The target was a MarR family transcriptional regulator from Gammaproteobacteria. The site addressed on it combined β-strands with adjoining loops and helices.

Target sequence: MPRSRVPVGPSSLIVEIARLIRRDFGQRAEHLNLTQSQWRALYQISHRPGINQAKLAEKLEVHPVSVTQVVDRLVKAGWVVRVPDPMDRRAVQLQLTDACVPLLEEMDRISIETRETVLAGLDETQRKDLEDVLRHVRANLRQAFGADESDD

Starting binder, a 121-residue nanobody (VHH): QVQLQESGGGLVQPGGSLRLSCAASGRTSGIVSMSWFRQAPGKEREFVAVAYRVTGSTFYADSVQGRFTVSRDDAKNTVYLQMNSLKPEDTAVYYCAIVVYDSGSGALLYWGQGTQVTVSA

This is the structural model for those sequences.
């Protein structure tokens, strides 16, 4: 029997939309000379200052070796520092320097542009409904994994 | 070189309040975070609170959440710890710590000498 086509459902659309959002941001951010991994890492560190590299790797869904390489580049650029964790000498915290402030301000501006592209043509009610539905779906996944995602 | 001067410790009754200060002097350009730690007799030093410079974010240990507030005065290079609803288990030496970043030296962690807080039962 020939293989049937499964219609594109909400889960597949969410995955595709996430890829498209990252591409739109990346195109707008080309002048920053950052890879996707680098600006995603900066964004996560700015949201969660003091995050360690293991937790950052989890948030970015990348291998720990890949996260180390990304962070090394951010440290070399002077935007991020590794601070020894006084409570666990084998751990380091990732903190931002003042040198990254203009970069973060530009990334924030670009994020607004990307958001307006994503939400174009939706009225206020539709934007609110979309957010409510997406939060519900996220809560279902968080409950299914049993993990506490307190940072958002 | 950075020097840290803590002040504001003392003796207080349960339920009372204290405000600790930590002033940084010397080569203080590039401060990235300012923190409070504490050490009770016979116990390991533990994290209390941190204020991050770039984001302005603050974080607290679970044991002090809702009772303690960390704040900064960047013009004076000073971090404060407002301690409310103090309990006997808050009795400890409180240490200020700062992280300073310099492109030549990297990140350096400096510690104050500590100030005693005693909450009498």
């Amino acid at each position: 029997m020939p293989r049937s086509r499964v219609p594109v459902g909400p889960s597949s659309l969410i995955v595709e939309i996430a890829r498209l959002i990252r591409r739109d941001f990346g195109q707008r951010a080309e002048h920053l000379n950052l890879t996707q991994s680098q600006w995603r890492a900066l964004y996560q560190i700015s949201h969660r200052p003091g995050i360690n590299q293991a937790k950052l790797a989890e948030k970015l869904e990348v291998h720990p070796v890949s996260v180390t390489q990304v962070v090394d580049r951010l440290v070399k650029a002077g935007w991020v520092v590794r601070v020894p964790d006084p409570m666990d000498r084998r751990a380091v915290q990732l903190q931002l320097t003042d040198a990254c402030v203009p970069l973060l301000e530009e990334m924030d501006r670009i994020s607004i542009e990307t958001r307006e592209t994503v939400l174009a043509g939706l009225d206020e009610t539709q934007r609110k409904d979309l957010e409510d539905v997406l939060r519900h779906v996220r809560a279902n996944l968080r409950q299914a994994f049993g993990a506490d995602e307190s940072d958002d | 070189q950075v020097q840290l001067q803590e002040s504001g410790g003392g003796l207080v009754q349960p339920g009372g309040s204290l405000r600790l200060s930590c002033a940084a002097s010397g080569r203080t350009s590039g401060i990235v975070s300012m923190s409070w730690f504490r050490q009770a007799p016979g116990k390991e030093r533990e994290f209390v609170a941190v204020a991050y410079r770039v984001t302005g974010s603050t974080f607290y240990a679970d044991s002090v959440q809702g009772r303690f507030t960390v704040s900064r005065d960047d013009a004076k290079n000073t971090v404060y710890l407002q301690m409310n609803s103090l309990k006997p288990e808050d009795t400890a030496v409180y240490y200020c710590a700062i992280v300073v970043y310099d492109s030549g030296s990297g990140a350096l962690l400096y510690w104050g000498q500590g100030t005693q807080v005693t909450v009498s039962a």

All structures and binding effects described here came from computational prediction, not laboratory measurement. Numbering is sequential along each chain and follows no antibody scheme.

In the starting model, CDR1 residue V32 lay against target T97, and binder S33 hydrogen-bonded to target Q95. CDR2 covered target S46, P49, Q95 to D98 and V101, while CDR3 met target V81, V83 and T97. Framework aromatics F37, F47 and W111 gathered around the target loop bearing P86 and M87. Each candidate carried one mutation and was compared with its parent, the best design at that point.

In terms of predicted binding, S103R made the binder superior to the parent. This CDR3 serine had no stable target contact, whereas arginine just reached target A77. So marginal a contact did not readily explain the gain. S103R was carried forward.

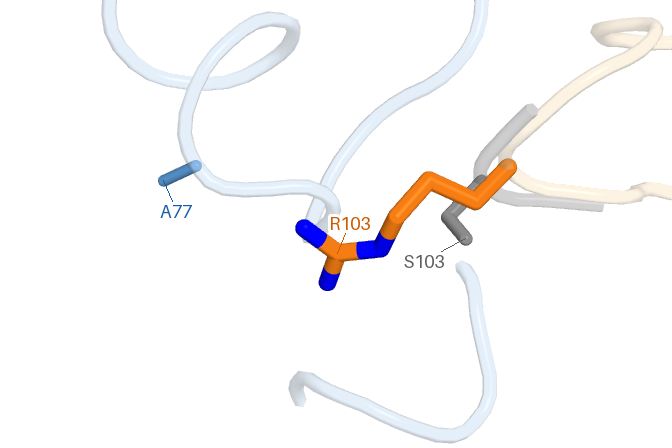
Binder mutation S103R beside target A77, with the old side chain gray, the new one orange and target residues blue. Each close-up shows one of several predicted models, with close polar atoms joined by dashes; the discussion ignores those that don't recur across predictions.

The binder was next changed by R103L, with no net effect on modelled binding. Leucine gave up the glancing contact with target A77 and found no lasting replacement, suggesting that neither that contact nor the positive charge was essential. R103 was retained.

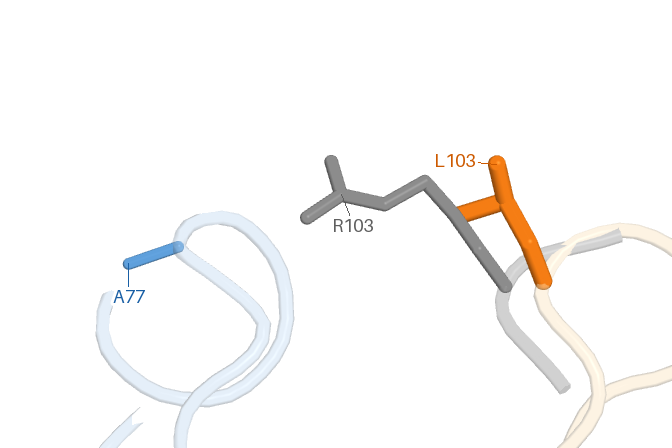
Binder mutation R103L beside target A77.

T55L, in CDR2, appeared to diminish predicted affinity. Threonine had rested against target S46 and P49, while leucine only grazed target S46 and L104. The longer side chain probably fitted poorly where compact threonine had sat. T55 was kept.

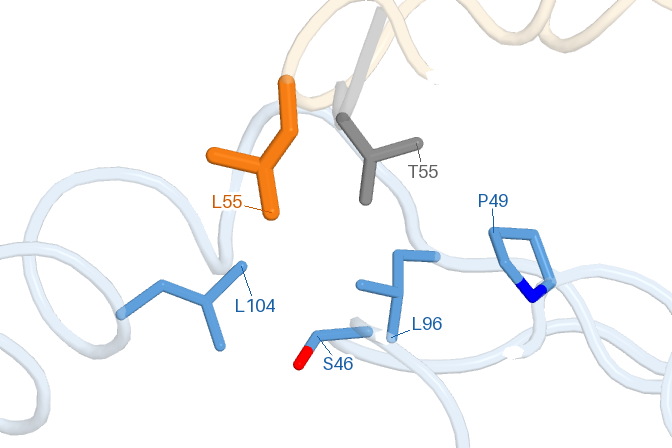
Binder mutation T55L with target S46, P49, L96 and L104.

The Y101A candidate was predicted to keep roughly the affinity of the parent. Removing the CDR3 ring left only light contact with target V81 and T97, but binder V32 settled against T97, which may have compensated. The parent was unchanged.

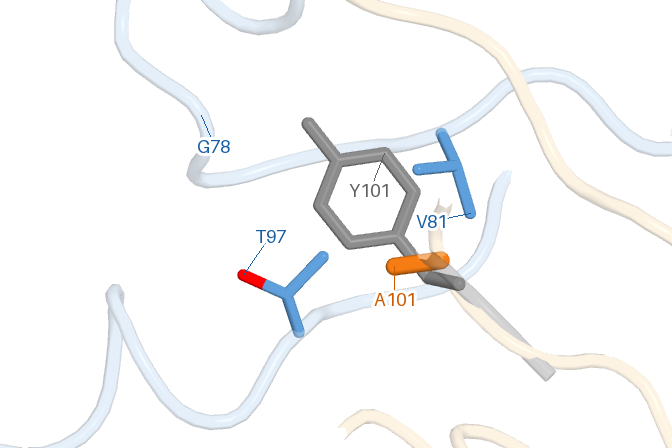
Binder mutation Y101A with target G78, V81 and T97.

L109G amounted to a large downgrade in computed binding. The CDR3 leucine had leaned on target P86, and with glycine the binder could not be placed reliably. Losing the side chain and adding backbone flexibility may have unsettled the loop, although no contacts were available to support this. The mutation was discarded.

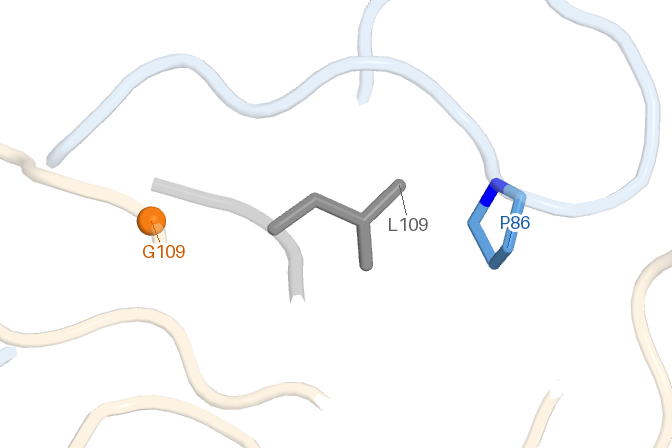
Binder mutation L109G beside target P86.

For modelled binding, S33T left the binder far inferior to the parent. The CDR1 serine had hydrogen-bonded to target Q95, whereas threonine merely lay against it. Both residues carry a hydroxyl, so the added methyl presumably crowded the site or turned the hydroxyl away. S33 was retained.

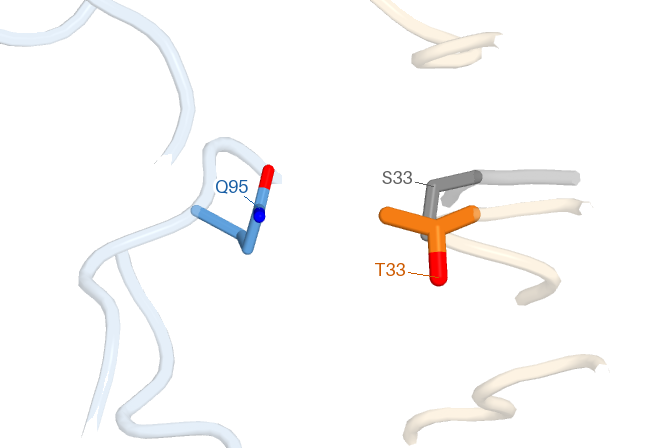
Binder mutation S33T beside target Q95.

CDR2 was then altered by S57P, and a severe impairment of predicted binding followed. Serine had contacted target P49, but the proline candidate yielded no trustworthy arrangement of the complex. Proline restricts the backbone and lacks an amide hydrogen, either of which could have distorted CDR2. The parent stood.

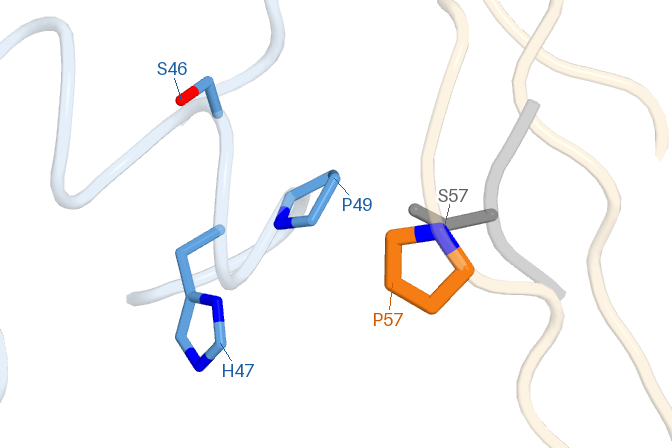
Binder mutation S57P, with the candidate laid onto the parent's pose, near target S46, H47 and P49.

Y101W seemed to lower computed affinity. Tryptophan lay against target V81 and T97 just as tyrosine had, so the contacts did not account for the decline. Because alanine had been tolerated, excess bulk was a possible cause. Y101 remained.

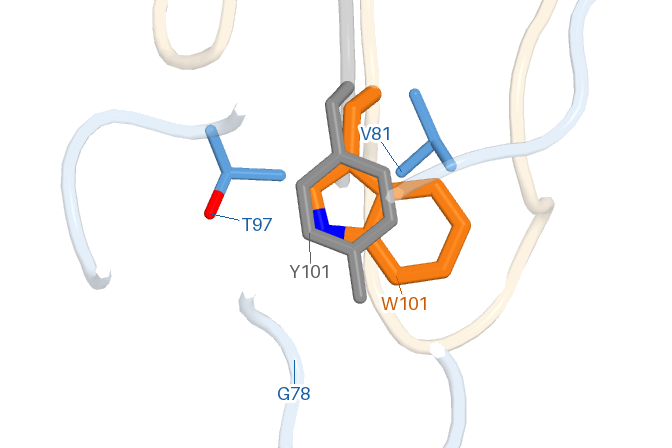
Binder mutation Y101W with target G78, V81 and T97.

The L109E candidate was predicted to gain affinity for the target. It exchanged a nonpolar contact with target P86 for a salt bridge to target R89. Elsewhere, binder V32 gained contact with target V81, and binder F47 with target P86 and M87. Binder S33 lost its hydrogen bond to target Q95, and binder F37 and Y52 lost their packing against target M87 and P49, respectively. The charge pair, which glycine could not have supplied, plausibly outweighed these losses. L109E joined S103R in the parent.

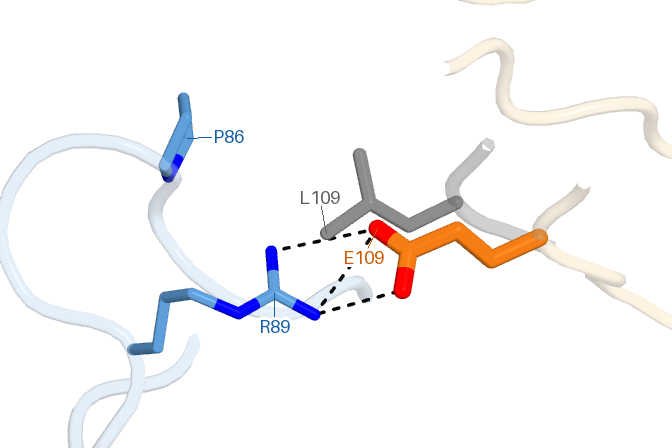
Binder mutation L109E with target P86 and R89.

A107S could be regarded as neutral for modelled binding. Alanine and serine both only brushed target V81, R82 and V83, and the new CDR3 hydroxyl apparently found no partner on the target. A107 was kept.

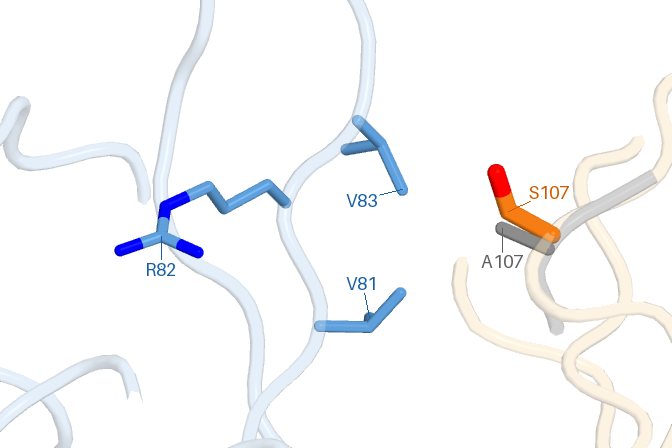
Binder mutation A107S with target V81, R82 and V83.

In predicted binding, Y52E placed the binder far below the parent. The CDR2 tyrosine had covered target Q93 and Q95 and hydrogen-bonded to Q93. With glutamate the binder adopted a different pose, in which the new residue met target V75 and V81 and engaged target R82 through a salt bridge and a hydrogen bond to its backbone. The ring had probably helped hold the original orientation. The mutation was dropped.

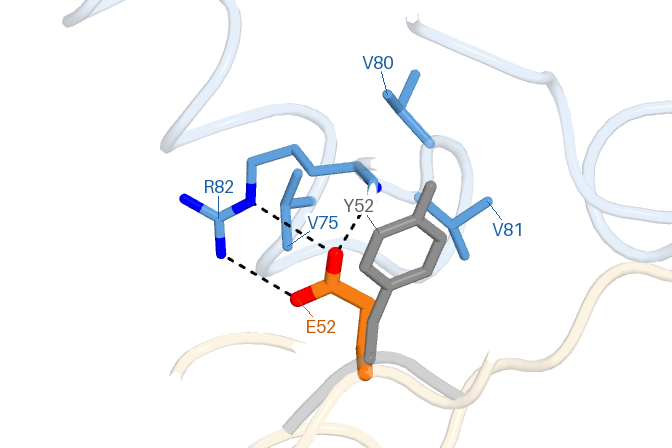
Binder mutation Y52E, with the parent laid onto the new pose, near target V75, V80, V81 and R82.

The change R103A brought no net effect on computed binding. Arginine in this parent hydrogen-bonded to the backbone of target A77, while alanine made no persistent contact. Binder Y52 regained contact with target P49, perhaps offsetting the loss. R103 stayed.

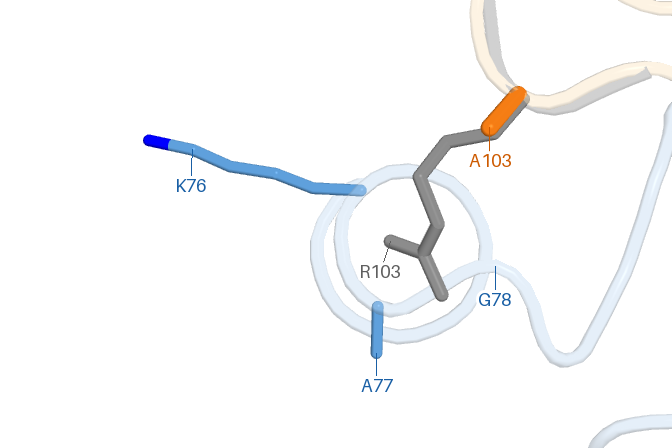
Binder mutation R103A with target K76, A77 and G78.

R103P appeared to leave predicted affinity intact. Proline also forfeited the hydrogen bond to the target A77 backbone and made no stable contact, implying that the bond contributed little. The parent was retained.

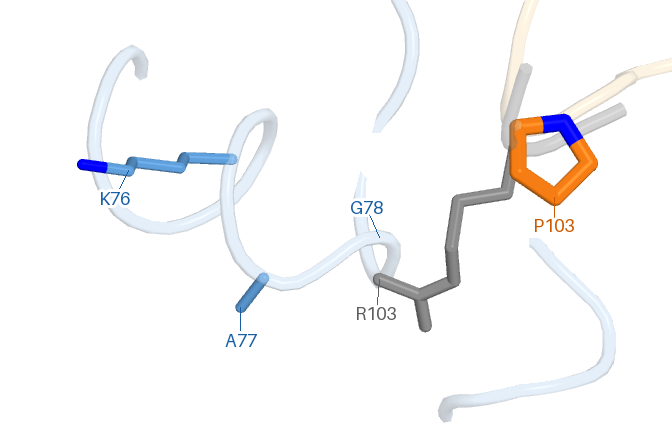
Binder mutation R103P with target K76, A77 and G78.

The S57A candidate gained modelled affinity. Alanine touched target P49 as serine had. Binder V32 shifted from target Q95 to T97, binder S33 recovered its hydrogen bond to target Q95, and binder Y52 returned to target P49. A small nonpolar residue, free of proline's backbone constraints, may have let CDR1 and CDR2 seat better. S57A was carried forward.

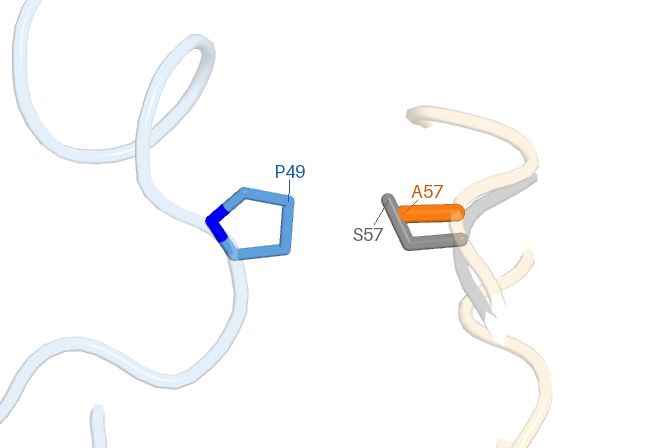
Binder mutation S57A beside target P49.

Y101D represented a downgrade to computed binding. Aspartate kept tyrosine's contacts with target V81 and T97 but not G78. Binder V32 moved from target T97 to Q95, and binder F37 and V50 parted from target R89 and P86, respectively. Given the earlier tolerance of alanine, a charge beside nonpolar V81 was a likelier cause than loss of the ring. Y101 was kept.

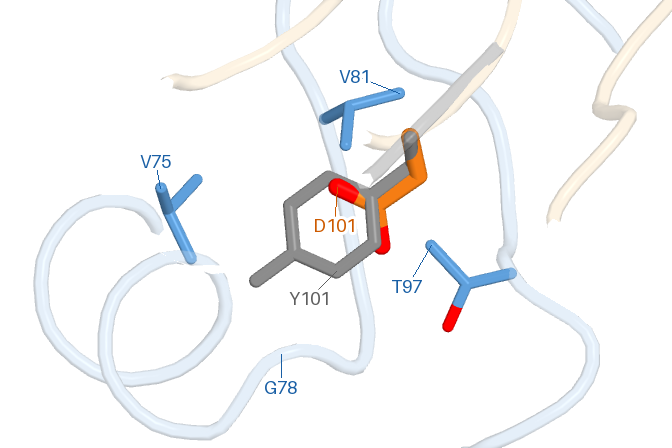
Binder mutation Y101D with target V75, G78, V81 and T97.

For predicted binding, Y52W made the binder inferior to the parent. Tryptophan preserved the contacts with target P49 and Q95 and the hydrogen bond to target Q93, but no longer lay against Q93. Binder V32 slid from target T97 to Q95, binder S33 lost its bond to Q95, and binder F37 left target R89. The larger ring presumably disturbed the surrounding fit. Y52 was retained.

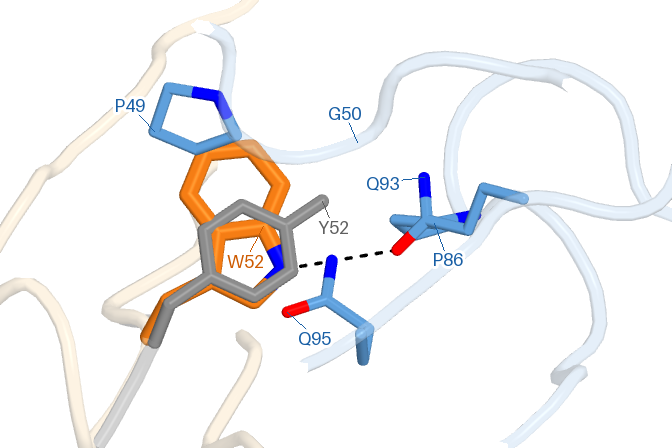
Binder mutation Y52W with target P49, G50, P86, Q93 and Q95.

The best design overall combined S57A, S103R and L109E. It was predicted to bind far better than the starting nanobody, and its interface was modelled with confidence.

Final sequence: QVQLQESGGGLVQPGGSLRLSCAASGRTSGIVSMSWFRQAPGKEREFVAVAYRVTGATFYADSVQGRFTVSRDDAKNTVYLQMNSLKPEDTAVYYCAIVVYDRGSGALEYWGQGTQVTVSA

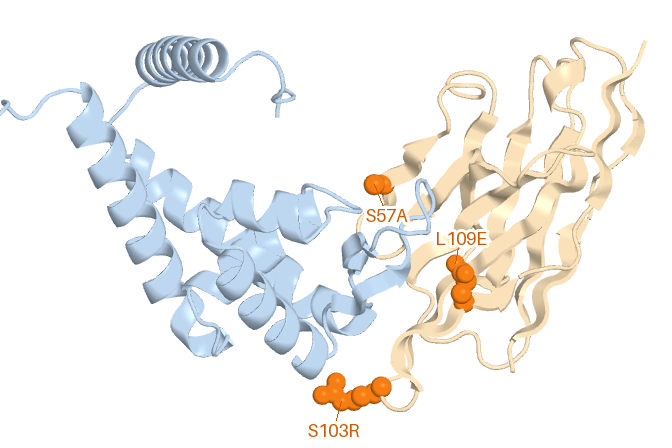
The final complex, with the target pale blue, the binder pale orange and the side chains that differ from the start as orange spheres.

The predictions favored an interface built around binder Y52 on target P49, Q93 and Q95, with serine at binder position 33 facing Q95. Near target P49 they preferred compact binder residues, threonine at 55 and alanine at 57, and opposite target R89 they preferred glutamate at 109. Binder R53, paired with target D98, and binder F37 and F47, on the target P86 loop, also formed part of the interface but were not varied. Binder position 101 accepted tyrosine or alanine, while at 103 arginine surpassed serine and was roughly matched by leucine, alanine and proline. The binder changes that the predictions disfavored were added bulk at 33, 52, 55 or 101, acidic residues at 52 or 101, proline at 57 and glycine at 109.